# Editing a nanobody against ribosomal protein eL18

The target is eL18, a protein of the large ribosomal subunit of the archaeon Methanothermobacter thermautotrophicus. The site lies mostly in its C-terminal half, where strands meet loops and helices.

Target sequence: MVRKITKTNPNLIKLIRNLRKKSSQEGAAIWKDVARRLERPTRNRAAVNISKINRHSDEDETVLVPGKVLGSGNLDHRVQVVALSFSQTARDKIERAGGECLTLGKIVEENPAIKNIKIIE

Starting nanobody (VHH): QLQLVETGGGLVKPGGSLRLSCVVSGFPIDLRAWAWVRQAPGKELEWVSSIRPRDGEIYYEDSVKGRFTISTDNAKNTLYLQMSSLKPEDTAVYYCARRRLLGLDSPFSFDHWGQGTQVTVSS

Structure prediction before any mutation:
Amino acid sequence: MVRKITKTNPNLIKLIRNLRKKSSQEGAAIWKDVARRLERPTRNRAAVNISKINRHSDEDETVLVPGKVLGSGNLDHRVQVVALSFSQTARDKIERAGGECLTLGKIVEENPAIKNIKIIE
Amino acid sequence: QLQLVETGGGLVKPGGSLRLSCVVSGFPIDLRAWAWVRQAPGKELEWVSSIRPRDGEIYYEDSVKGRFTISTDNAKNTLYLQMSSLKPEDTAVYYCARRRLLGLDSPFSFDHWGQGTQVTVSS
């Protein structure tokens, strides 16, 4: 099957392919699940505000948003957030709470050890 | 925004002492873990010591145990490395760095670095 490549899609197509590969290599179904969620049309992809992350995470958890993290709301504890992308406001709030932002692209490229990932959408 | 600035390097005779300082700006030092990492001429980066200020977990590379002491002053937002019994093999550029929370790959264990300070141990 030939996928159409556009200026907004080529990196996403490669990311989805690499997440499925990562799932197979590690025996970890979460990366295949994330890949499937990213295949949704843009209008159906997650867009998650800081407030939702705050409500659905505990200190030092790692959360994954299969979409964009937006900056609305407050974060009152340290969390590590993996997402497709972050607004600047969201990145700032996560960092000031002591946490860390990683894109899914960086996860695939660097393959860091991550335990106990929770998906939020 | 986050900046790390090392000072305190210099030339010292074998057996001497130096105290390195790393002033951290734009981020409270007690929220993350920090390390000293060094690079001798022509060699790869070598981890030296780590500290987590909030709970006091401290680790040293075997070759510096008993000679180096890592510490923090949270009021000054500053990380220190007290070096004693210095040897010529301790000659290196010393960097302070913030440890990542995710992953432990060697080249990606740290997400922010200072510019480094030169320590030279020679007669």

Residues are numbered sequentially along each chain, not by an antibody scheme. Every structure and outcome here is computed, and none is measured. Each trial edits the parent sequence, meaning the best design so far. At first that is the starting nanobody, which has no reliable placement on the target.

## Trial 1: R100V, L102R and D105E

These edits move a positive charge along CDR3 and lengthen an acidic side chain. Predicted binding is slightly reduced. With neither design reliably placed, contacts cannot explain the difference, and the edits are dropped.

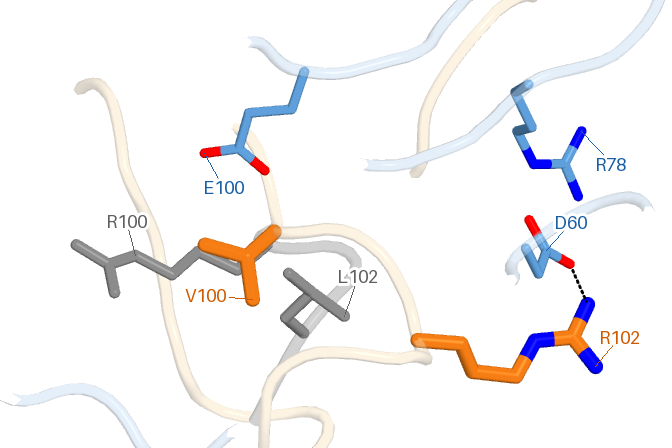
L102R and R100V near target D60, R78 and E100, with the old binder overlaid on the new pose, old side chains gray, new ones orange and target residues blue. The close-ups each come from a single predicted structure, whose polar contacts are dashed; the description keeps to bonds found in a majority of the models.

## Trial 2: R32T, F108R and D111H

CDR1 gives up an arginine, while CDR3 acquires one and sheds an acid. The result is a predicted loss. The pose remains uncertain, and the parent sequence stands.

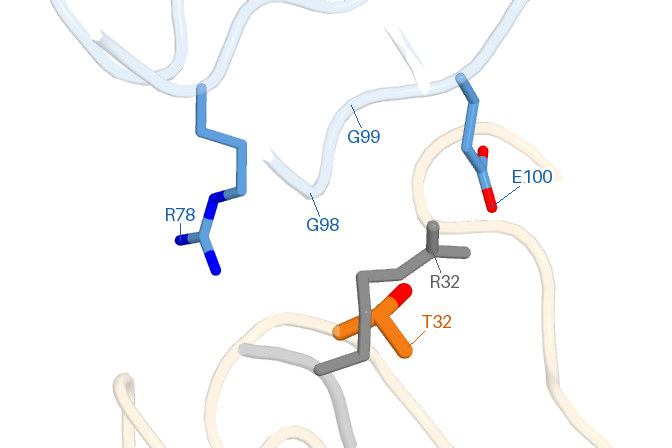
R32T beside target R78, G98, G99 and E100.

## Trial 3: R99E, L102F and G103N

Within CDR3, a charge is reversed, a leucine becomes aromatic and a glycine acquires a side chain. Predicted binding is greatly improved, and all three edits are carried forward.

A defined pose emerges. Binder F102 rests against target Q80, V82, E100, L102 and I114, and its backbone hydrogen-bonds to target E100. Binder N103 pairs backbone to backbone with target A113, while binder E99 makes no consistent contact. The ring plausibly anchors the loop on a largely hydrophobic patch, though this trial cannot separate the three contributions.

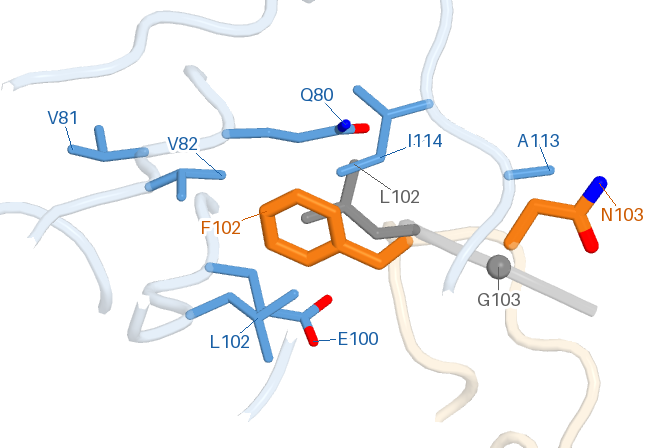
L102F and G103N among target Q80, V82, E100, L102, A113 and I114.

## Trial 4: L101F, F102L and N103L

Binder L101 lies against target R78, Q80, G99 and E100. It changes together with its two neighbors, which hold the hydrophobic patch and target A113. A large predicted loss follows, and the edits are discarded. The binder no longer settles into a clear pose, perhaps because three adjacent contact residues are disturbed at once.

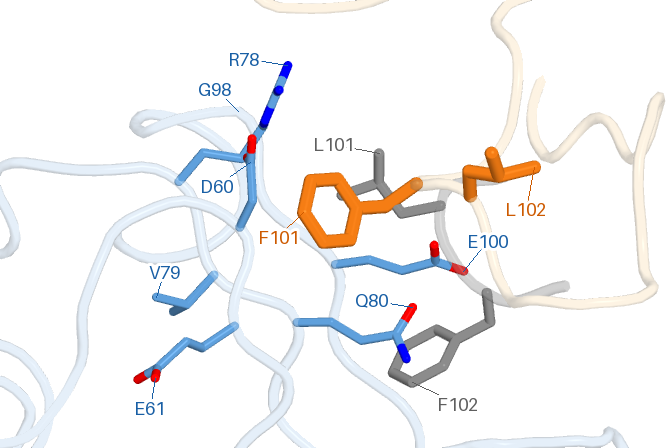
L101F and F102L near target D60, R78, Q80 and E100.

## Trial 5: F102Y

This edit adds a hydroxyl to the binder ring that touches target V82, L102 and I114. It is predicted to impair binding severely, so phenylalanine stays. No dependable pose remains. The patch probably offers the hydroxyl too little room or no hydrogen-bond partner.

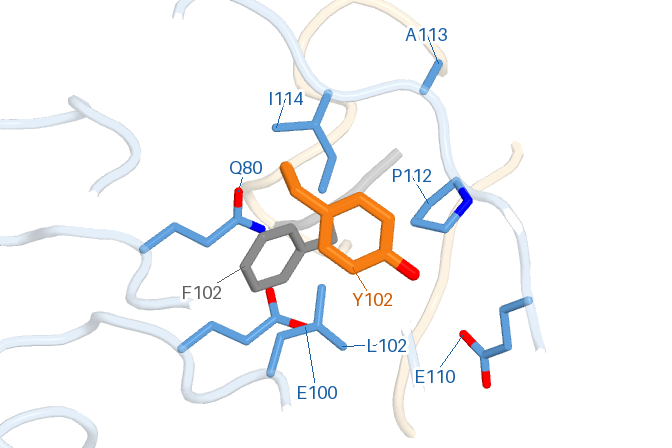
F102Y with target Q80, E100, L102 and I114.

## Trial 6: F27Y

The same substitution now falls in CDR1, where F27 leans on target G98. Predicted binding is slightly improved, and Y27 joins the parent sequence. The tyrosine hydrogen-bonds to the backbone of target E95, which may account for the gain: a hydroxyl is easier to accommodate when it has a partner.

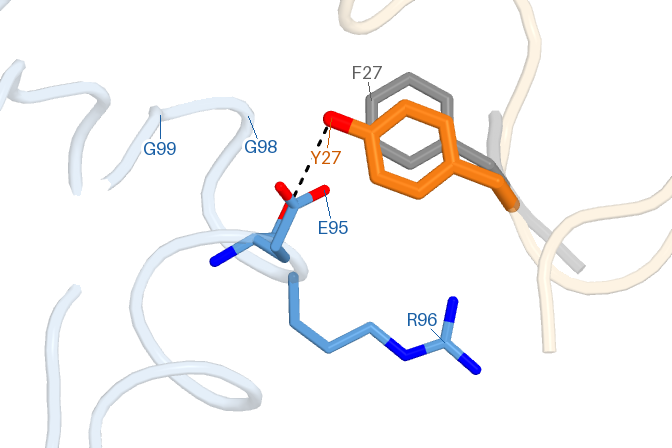
F27Y beside target E95, R96, G98 and G99.

## Trial 7: D105I

Binder D105, which only grazes target N111, becomes a branched hydrophobic residue. Predicted binding is sharply reduced, and the aspartate is retained.

The isoleucine meets target P112 and A113, but other contacts suffer. Binder F102 trades packing against target V82 and E100 for P112, binder R32 loses its salt bridge to target E100, and binder R100 approaches the similarly charged target K106. The new packing seems to pull the loop away from more valuable interactions.

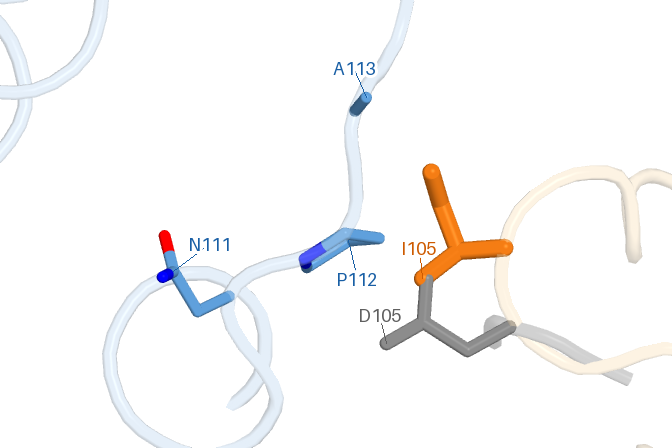
D105I next to target N111, P112 and A113.

## Trial 8: L31E, F102G and N103L

In CDR1, L31 touches target G98, and its backbone hydrogen-bonds to target R78. Binder F102 and N103 occupy the hydrophobic patch and its edge. With all three replaced, predicted binding is essentially unchanged, and the parent sequence is kept.

The pose, however, is different. Binder E31 and G102 brush target Q88 and S85, respectively, and the backbone of binder L103 bonds to target N9. The tie therefore says little about the ring's value in the earlier pose.

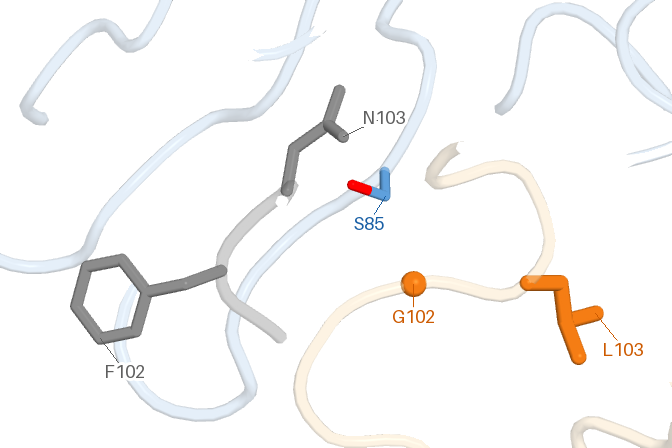
F102G and N103L with target S85, the old binder overlaid on the new pose.

## Trial 9: L104H

Binder L104 sits against target E110 and P112. A more polar histidine leaves predicted binding about the same and is not adopted. It contacts target A113 instead, and binder Y27 gains packing against target E95. Meanwhile, binder L31 releases target R78 and G98, and binder R54 loses its salt bridge to target E59. These shifts may roughly cancel.

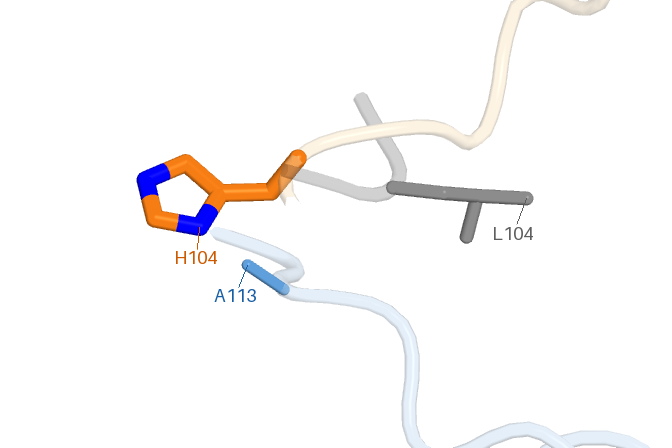
L104H near target A113, with the old binder superimposed on the new pose.

## Trial 10: L104F and P107R

The leucine beside target E110 and P112 becomes phenylalanine, and binder P107, which has no lasting target contact, becomes arginine. The pair brings a predicted gain and enters the parent sequence.

Binder F104 keeps both contacts and also reaches target L102, whereas binder R107 finds no steady partner. Wider hydrophobic coverage is a likely reason, although replacing the proline could also help by changing the loop's shape.

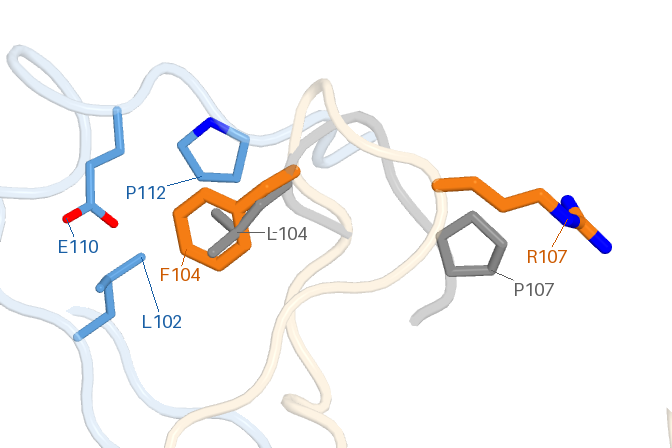
L104F and P107R with target L102, E110 and P112.

## Trial 11: Y27Q

Glutamine replaces the binder tyrosine that bonds to the backbone of target E95. Predicted binding is reduced, so tyrosine remains. Glutamine bonds to the same backbone, suggesting that the ring's bulk or rigidity matters alongside the hydrogen bond.

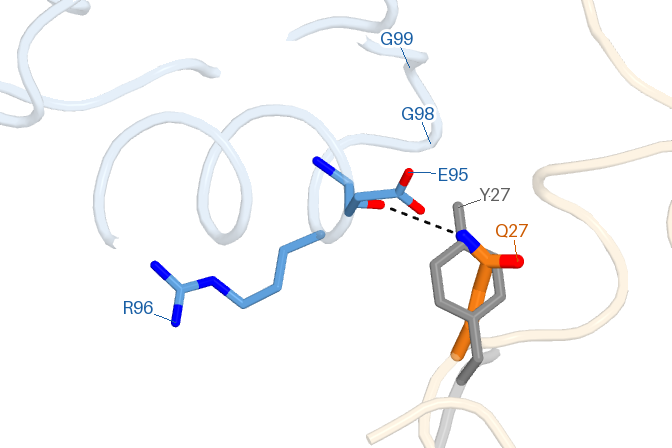
Y27Q beside target E95, R96, G98 and G99.

## Trial 12: F102I

The binder ring on the hydrophobic patch gives way to a smaller, branched side chain. This is predicted to impair binding and is not kept.

Isoleucine still touches target Q80, E100, L102 and I114 but misses V82. Binder R100 loses its salt bridge to target E100, and binder N103 its bond to target A113. Shape appears to matter here as well as hydrophobicity.

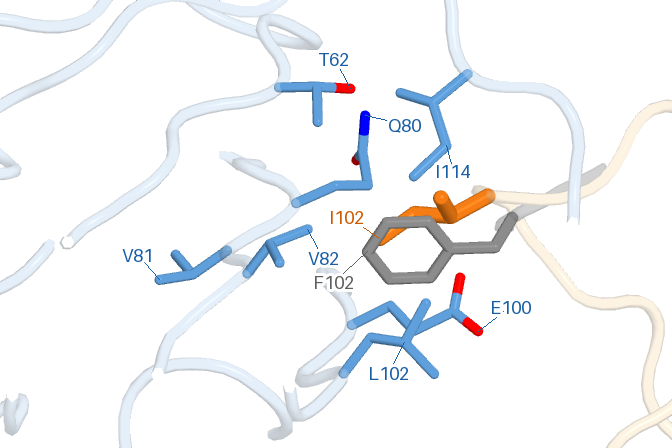
F102I among target Q80, V82, E100, L102 and I114.

## Trial 13: R100L and F102Q

Binder R100 forms salt bridges with target E100 and E110, while binder F102 covers the adjoining patch. Making the first nonpolar and the second polar produces a large predicted loss, and both edits are dropped. No convincing pose survives. Lost charge pairing, lost packing or both could be responsible.

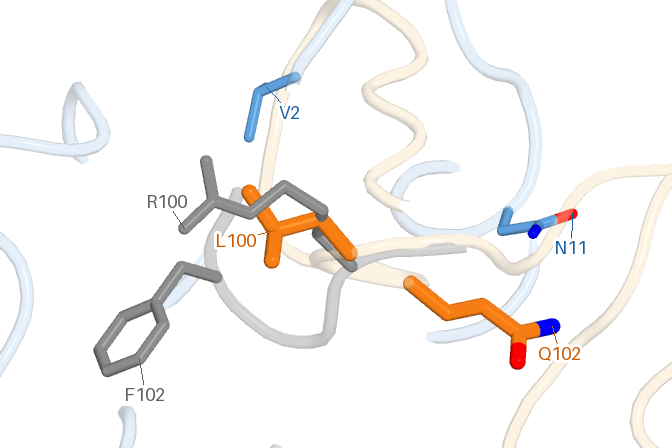
F102Q and R100L with target V2 and N11, the old binder overlaid on the new pose.

## Trial 14: L101T

Binder L101, nestled against target R78, Q80, G99 and E100, becomes a shorter, polar threonine. Predicted binding is greatly reduced, and leucine stays. The binder adopts another pose, in which T101 has no regular contact. Leucine's reach along the nonpolar stems of those target side chains probably helps hold CDR3 in place.

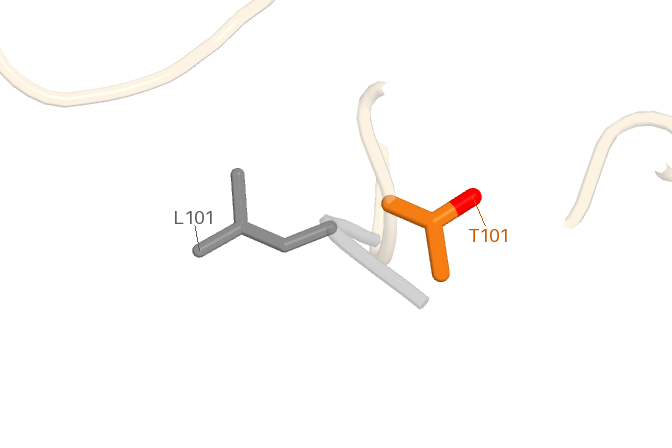
L101T with the old binder overlaid on the new pose and no target residue near enough to draw.

## The resulting design

The best design carries F27Y, R99E, L102F, G103N, L104F and P107R. Its predicted binding is greatly improved over the start, though the modelled interface is only moderately certain.

Its sequence: QLQLVETGGGLVKPGGSLRLSCVVSGYPIDLRAWAWVRQAPGKELEWVSSIRPRDGEIYYEDSVKGRFTISTDNAKNTLYLQMSSLKPEDTAVYYCARERLFNFDSRFSFDHWGQGTQVTVSS

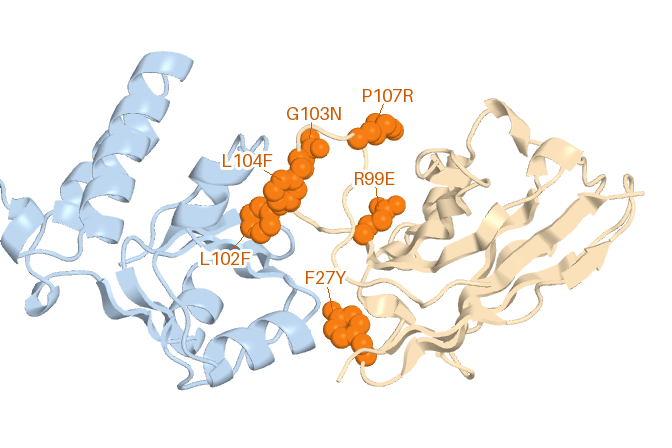
The whole complex, with the target pale blue, the binder pale orange and side chains that differ from the start as orange spheres.

## What eL18 wants from a binder

The predictions favor a hydrophobic core in CDR3: leucine at 101 and phenylalanine at 102, the latter covering target V82, L102 and I114. Binder N103 adds a backbone bond, and F104, tested only alongside R107, extends the packing. In CDR1, tyrosine at 27 supplies both a ring and a hydrogen bond.

Around this core, binder arginines meet target acids: R32 pairs with E100, R54 with E59 and D60, R98 with E95, and R100 with E100 and E110. None is tested alone.

In this pose, the predictions argue against a polar or smaller residue at binder position 102, threonine at 101, glutamine at 27 and isoleucine at 105, where extra packing comes with the loss of established contacts.